# Shaping a minibinder against uridine phosphorylase

The target is uridine phosphorylase from Bacteroidota, an enzyme of pyrimidine salvage. The sequence shown may be a single domain of it.

Target sequence: MYTGTYKGKQVSVGASGMGCPSIGIYSFELFTEYEADCIIRIGTCGAYTSKLKLFDLINAEYACSESTYAECAFGWKKKDRYKYQGPAFDIINATAKELNQPLIEAPIHSSDVFYRQGKGKPEIVKKHKAVAVEMESFALFSNARFLKKTAACLLTVSDIIATHEKISADEREKALAPMMKLALESVLKM

Starting minibinder, 63 residues: MSLKIVILLEVEGELEAEIEDDYIEVYVRDEDDGEWRLRLEARPNEDGNIITVRYYSRRRRRR

Modelled complex:
Amino acid sequence: MYTGTYKGKQVSVGASGMGCPSIGIYSFELFTEYEADCIIRIGTCGAYTSKLKLFDLINAEYACSESTYAECAFGWKKKDRYKYQGPAFDIINATAKELNQPLIEAPIHSSDVFYRQGKGKPEIVKKHKAVAVEMESFALFSNARFLKKTAACLLTVSDIIATHEKISADEREKALAPMMKLALESVLKM
Amino acid sequence: MSLKIVILLEVEGELEAEIEDDYIEVYVRDEDDGEWRLRLEARPNEDGNIITVRYYSRRRRRR
Repeated sequence: MYTGTYKGKQVSVGASGMGCPSIGIYSFELFTEYEADCIIRIGTCGAYTSKLKLFDLINAEYACSESTYAECAFGWKKKDRYKYQGPAFDIINATAKELNQPLIEAPIHSSDVFYRQGKGKPEIVKKHKAVAVEMESFALFSNARFLKKTAACLLTVSDIIATHEKISADEREKALAPMMKLALESVLKM
Repeated sequence: MSLKIVILLEVEGELEAEIEDDYIEVYVRDEDDGEWRLRLEARPNEDGNIITVRYYSRRRRRR
């Protein structure tokens, strides 16, 4: 993790790794040992709905998951979704508006399984009408809720599950820049 | 006291970053050859009035 000053505002940058176990460790240590007030995850996702296109940006309203992470970590009752925590979600929405950056507020799915072998949408996706899949936010939101900290997740649609359409390697350089700009400009308002 | 705000990037492996007043550069160590490669940069344009952001895909080293 590296810390500096961006336009007069202190900000840190770090790696999450992949999956709820990885971000669960890193975010818990950042919140408790580093004493971070806010964590903004940025990453990519696969779209479940034809209403999403490649390069669309999503601000995650909540993450639903089959994961036992929160039950096991915190001894909580079984619960299959957790929302963003604190004011960052609203600040990101307001910042996107100021930048004229289209931003979709929607539920997402945090999957423990990358190579899913079934056909059709998972039942949890149907239940919660999740629009896209990634692998981390359920643990991040759970940790932030337990620790009474702020967490948000921004995602760029990098592939469409039904059609197998995906962003090429060359397209990634241009595709992910709006997300990072939105994250950085949002930090300035926190 | 300032809030401590962390941006977590979706990357694996070793990460180094330079965070200056008006730019950020993020390097990731390529596991294949141990070389540090620029993954992300945010910096002002030539006029200093627009922040441009570039995100670099992983590249293989030519042999």

The site centres on two target strands, Lys9 to Gly14 and Cys38 to Thr44. The binder's first strand lies between them and makes backbone hydrogen bonds with both. Its other strands meet the target's N-terminal strand and the helical surface around Glu173 and Leu184.

All structures and binding effects here are predicted by computer, not measured in a laboratory. Each candidate adds substitutions to the baseline, the best design so far, and is compared with it.

## L3A, D22L, L40V

Q: What happens when L3A, D22L and L40V come together?

A: Computed binding goes down, and the candidate cannot be placed reliably on the target. In the baseline, binder Leu3 rests against target Asp37 and binder Leu40 against target Met180, while binder Asp22 only grazes target Tyr6. Shortening the leucines may cost packing, but no substitution is isolated.

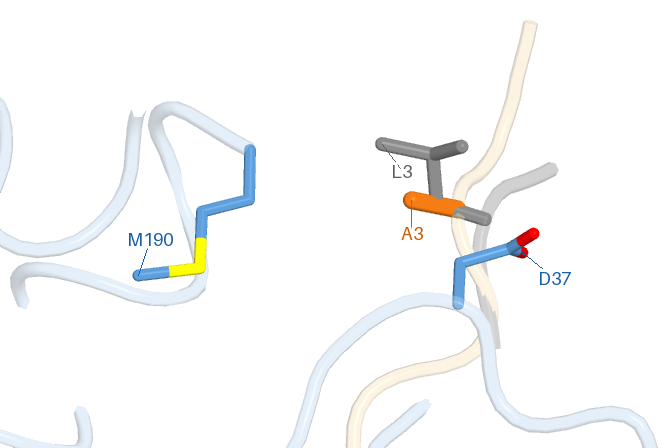
L3A near target Asp37 and Met190, with the old side chain gray, the new one orange and target residues blue. Only one of the repeated predictions is pictured each time, with dashes for its possible hydrogen bonds; the discussion ignores those that don't recur across predictions.

## S2V, A17Y, A42L

Q: How do the larger side chains of S2V, A17Y and A42L fare?

A: They bring computed binding down and leave the bound position uncertain. Binder Ala17 already touches target Tyr2, so a tyrosine might crowd it. Binder Ser2 and Ala42 only brush target Asp37 and Leu184, though their replacements could also contribute.

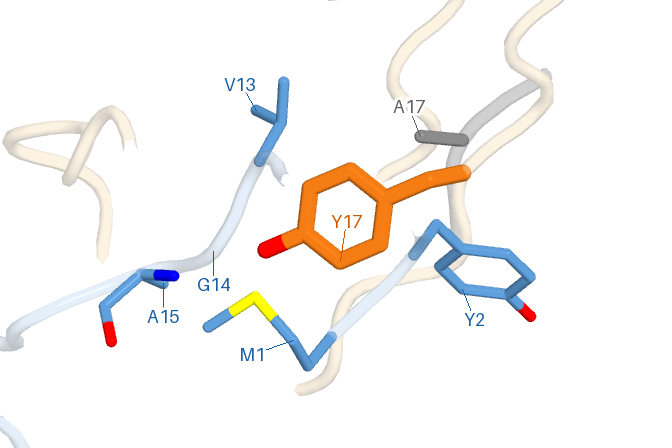
A17Y beside target Tyr2, Val13 and Ala15.

## L9N, A42W, Y56K

Q: What follows from L9N, A42W and Y56K?

A: Computed binding falls, with no dependable model of the complex. Binder Leu9 normally sits against target Val13 and Ile42, hydrophobic partners that probably suit a polar amide poorly. The bulky binder Trp42, or the loss of binder Tyr56 against target Glu173, may matter too.

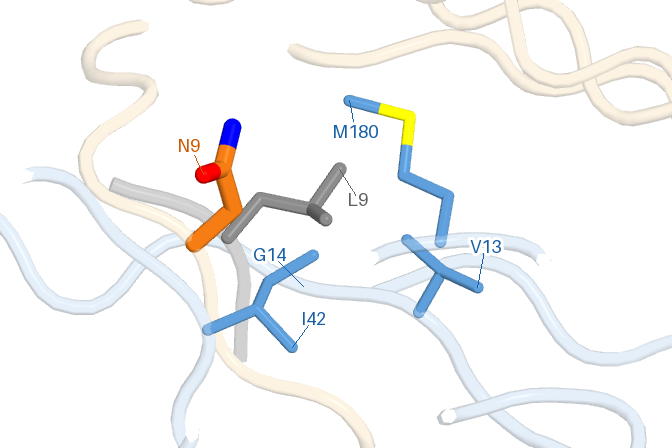
L9N among target Val13, Gly14, Ile42 and Met180.

## A17K, I19N, Y55F

Q: Where do A17K, I19N and Y55F take the design?

A: Down in computed binding, with no clear placement. Binder Ile19 covers a broad patch including target Val11 and Val13, which asparagine is unlikely to cover as well. Binder Ala17 against target Tyr2 and binder Tyr55 against target Leu176 also change, so the cause stays open.

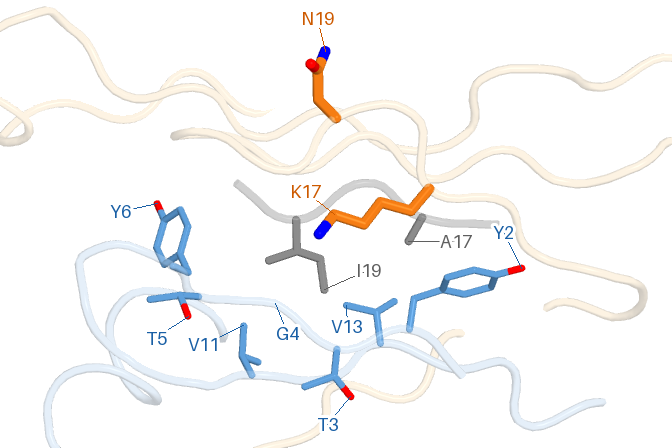
I19N and A17K laid onto the earlier design's pose, near target Tyr2, Val11 and Val13.

## L3E, E20L, E46D

Q: What does redistributing charge with L3E, E20L and E46D do?

A: Computed binding holds about level, and the baseline stays. Binder Glu3 lies against target Asp37 as the leucine does, binder Leu20 skims target Thr5, and binder position 46 has no lasting contact either way. These positions seem fairly tolerant.

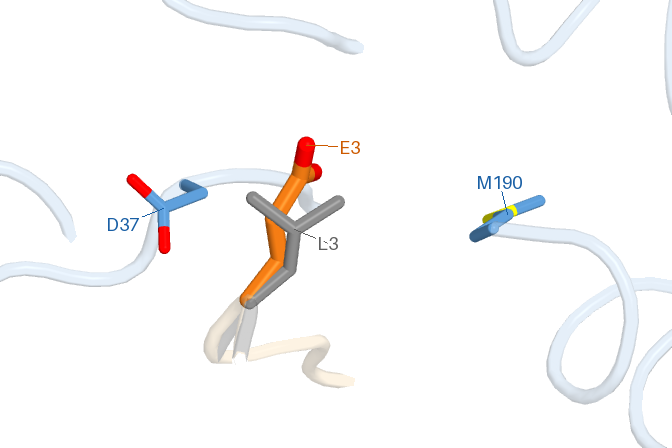
L3E beside target Asp37 and Met190.

## K4R, L15Q, D21S

Q: What would you expect of K4R, L15Q and D21S?

A: Computed binding drops, and the predicted complex becomes unreliable. In the baseline, binder Lys4 pairs its backbone with target Asp37 and Cys38, binder Leu15 leans on target Tyr2, and binder Asp21 pairs with target Thr5 and Lys7. New side chains can disturb backbone pairing, so any of them could be responsible.

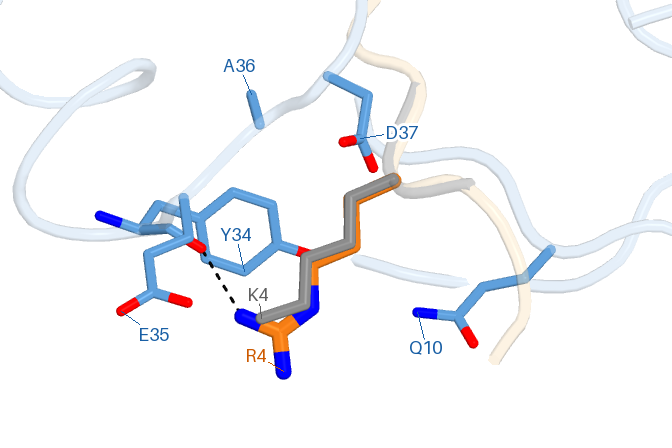
K4R near target Tyr34, Glu35 and Asp37.

## I50S

Q: What does I50S, in a binder loop, do by itself?

A: Computed binding goes up sharply, and this becomes the baseline. Binder Ile50 has no steady target contact, and Ser50 merely grazes target Glu185, which hardly explains the gain.

Elsewhere, binder Ile51 gains packing with target Glu185, binder Leu3 reaches target Met190, and binder Ser57 makes a backbone hydrogen bond to target Glu173. Some first-strand contacts with target Ser16, Gly17 and Ala183 disappear. Perhaps a small polar residue lets the loop and the following strand settle better.

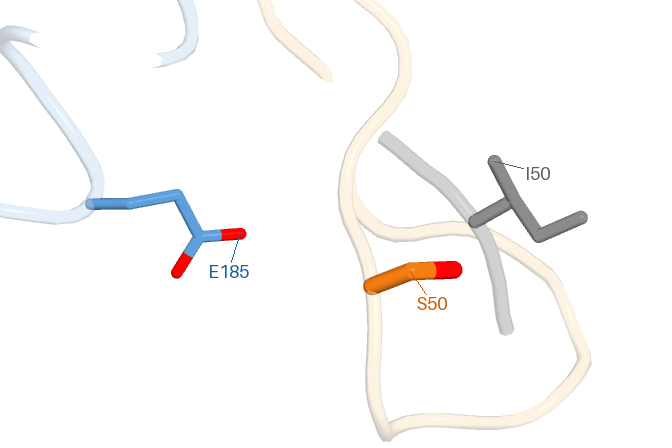
I50S beside target Glu185.

## I51V

Q: With Ser50 in place, how does I51V fare?

A: Computed binding goes down. Binder Ile51 packs against target Lys181, Leu184 and Glu185, with a backbone hydrogen bond to Lys181. Val51, a carbon shorter, only brushes target Tyr6, Lys7 and Lys181. In this setting the strand seems to loosen from the helix, despite regained first-strand contacts.

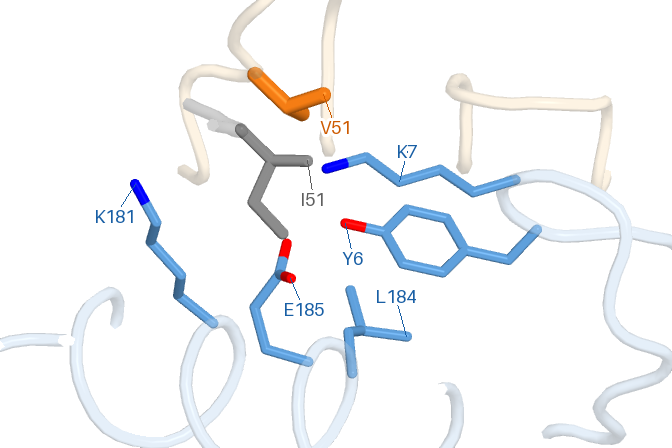
I51V near target Lys181, Leu184 and Glu185.

## L3A, K4M, I24F

Q: What comes of L3A, K4M and I24F?

A: A steep fall in computed binding, and no trustworthy placement. Binder Leu3 and Lys4 hold the first strand near target Asp37, while binder Ile24 fits against target Tyr6 and Leu184. A phenyl ring may not fit there, though its share cannot be separated.

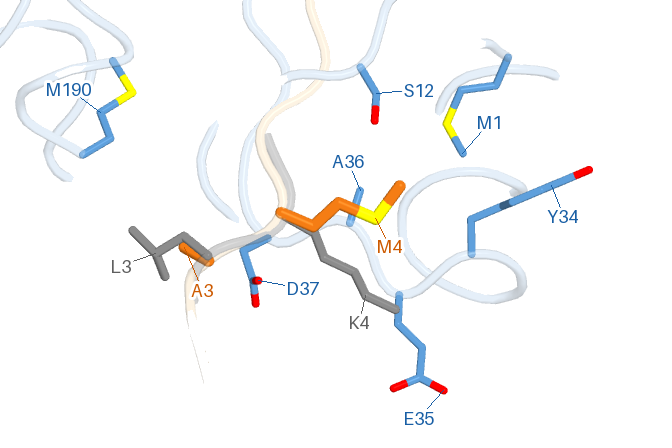
K4M and L3A near target Tyr34, Asp37 and Met190.

## E20W, D21K, Y56N

Q: How about E20W, D21K and Y56N?

A: Computed binding goes far down, leaving the complex ill-defined. Binder Asp21 hydrogen-bonds to the backbone of target Lys7 and Gly8, and a lysine side chain cannot accept such bonds. That is one plausible cause, since binder Glu20 and Tyr56 touch the target only lightly.

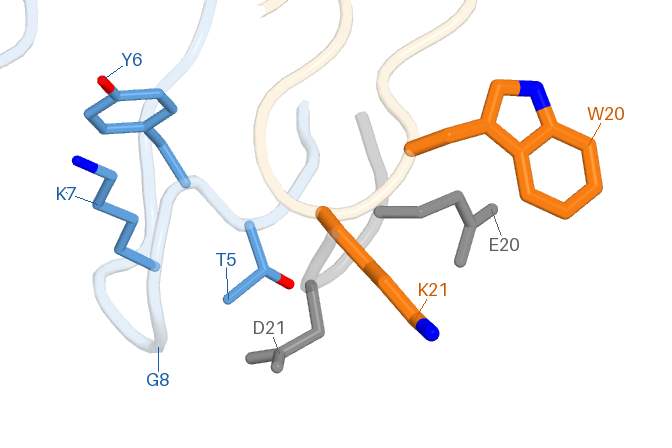
D21K and E20W beside target Thr5, Tyr6, Lys7 and Gly8.

## E20R

Q: What does the charge reversal E20R do?

A: Computed binding is essentially unchanged, so the baseline remains. Either side chain only skims target Thr5, Tyr6 and Lys7, suggesting that charge matters little here.

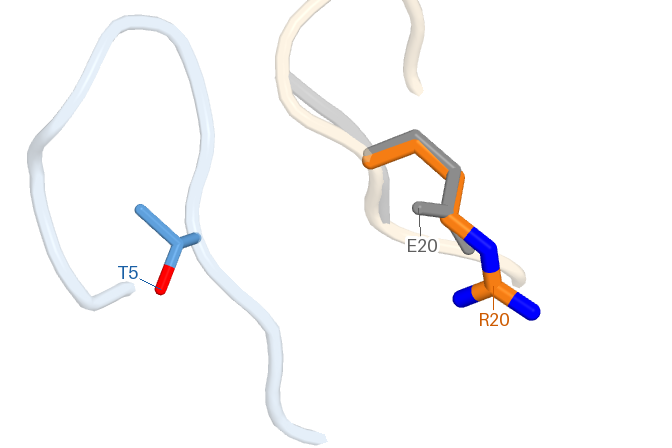
E20R beside target Thr5.

## L9E

Q: What happens when L9E adds a charge to the first strand?

A: Computed binding declines. Binder Glu9 keeps the backbone bonds to target Gly14 and Ser16 and still touches target Ile42, but loses target Val13. A carboxylate probably pays for shedding water beside these hydrophobic residues.

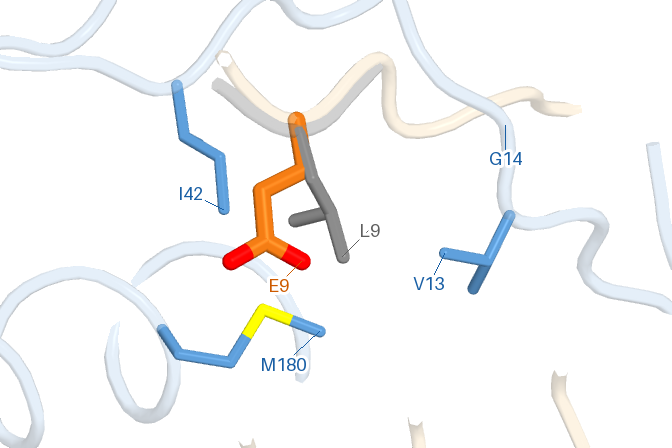
L9E among target Val13, Gly14, Ile42 and Met180.

## Y23F

Q: What is the effect of removing a hydroxyl with Y23F?

A: Computed binding stays about the same, and the substitution is not kept. Both rings barely reach target Tyr6, so the hydroxyl appears dispensable.

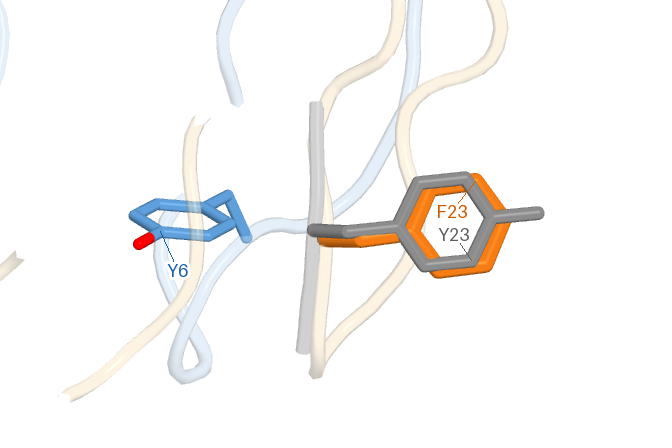
Y23F beside target Tyr6.

## I24V

Q: How does the design respond to I24V?

A: Its computed binding goes down. Binder Val24 retains target Leu184 but loses target Tyr6, and the last strand loses contacts with target Glu173 and Glu185. Valine seems too short to bridge the target's strand and helix.

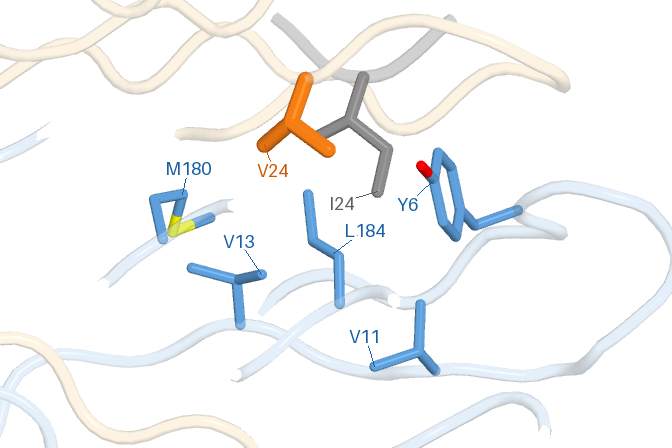
I24V near target Tyr6, Met180 and Leu184.

## I24L

Q: What about I24L, which keeps the size but moves the branch?

A: Computed binding plunges, and no reliable bound arrangement emerges. Taken with the valine result, this suggests that the space by target Tyr6 and Leu184 favors isoleucine's shape as well as its size. Branching near the backbone may also steady the binder's strand.

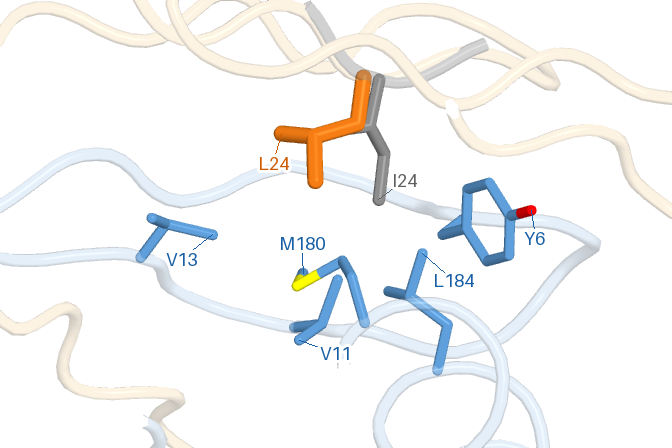
I24L near target Tyr6, Met180 and Leu184.

## L8W

Q: What does the large ring of L8W bring?

A: Lower computed binding. Binder Trp8 keeps the leucine's partners, including target Ile23, Leu30 and Ile39, and adds target Ala15, Tyr26 and Ser27. The contacts alone do not explain the loss, though crowding is possible.

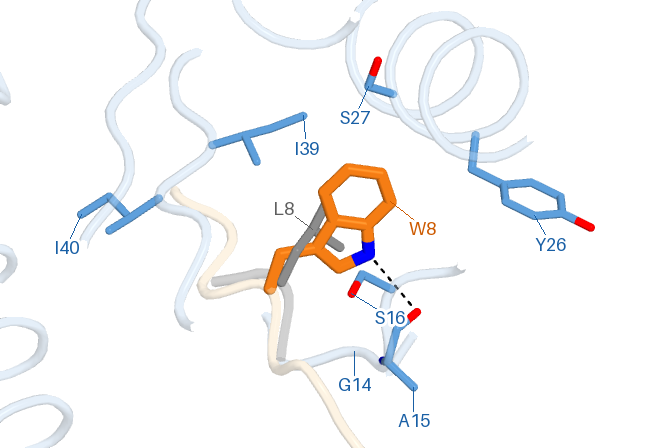
L8W among target Ala15, Tyr26, Ser27 and Ile39.

## V6A, A42G, I51V

Q: What happens when V6A, A42G and I51V shrink side chains together?

A: Computed binding goes up by a wide margin, and all three are kept. Binder Ala6 retains its backbone pairing but trades target Met1, Ser12 and Tyr34 for Leu30. Binder Lys4 gives up target Tyr34 and Ala36 and forms a salt bridge with target Glu35. Binder Gly42, like the alanine, scarcely touches the target.

Binder Val51 now packs against target Leu184, Glu185 and Leu188, with backbone hydrogen bonds to target Lys181 and Glu185. Since I51V alone lowers computed binding, one or both companions may let the binder seat differently, but neither can be credited individually.

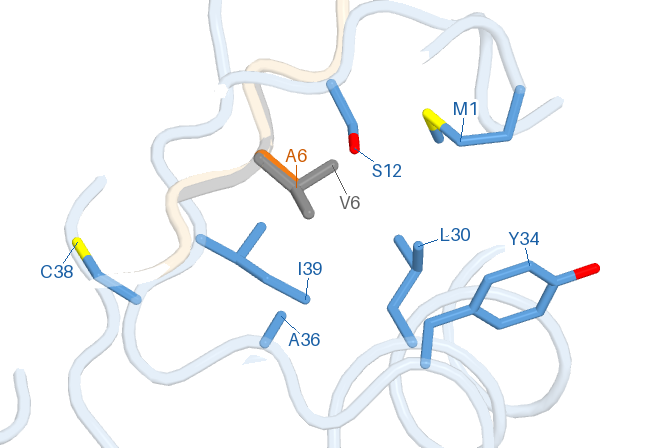
V6A near target Met1, Ser12, Leu30 and Tyr34.

## What this target wants

The best design carries V6A, A42G, I50S and I51V. Its computed binding is far above the start, and its interface is confidently predicted.

Final sequence: MSLKIAILLEVEGELEAEIEDDYIEVYVRDEDDGEWRLRLEGRPNEDGNSVTVRYYSRRRRRR

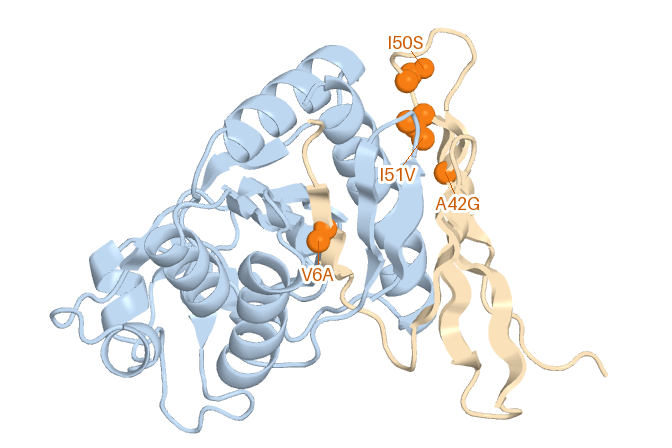
The final complex, with the target pale blue, the binder pale orange and side chains that differ from the start as orange spheres.

The predictions favor a binder strand paired with the target along both edges, with leucines at binder positions 8 and 9 facing hydrophobic target residues such as Leu30 and Ile42. They favor binder Ile24 between target Tyr6 and Leu184. On less direct evidence, they also favor a hydrophobic binder residue 19, a hydrogen-bond acceptor at 21, and branched hydrophobic residues at 51 and 53 against the target helix.

Serine is preferred over isoleucine at binder position 50, while Val51 is favored only in the company of Ala6 and Gly42. Binder positions 20 and 23 tolerate some change. The predictions argue against tryptophan at 8, polar or charged residues at 9, and even conservative replacements at 24.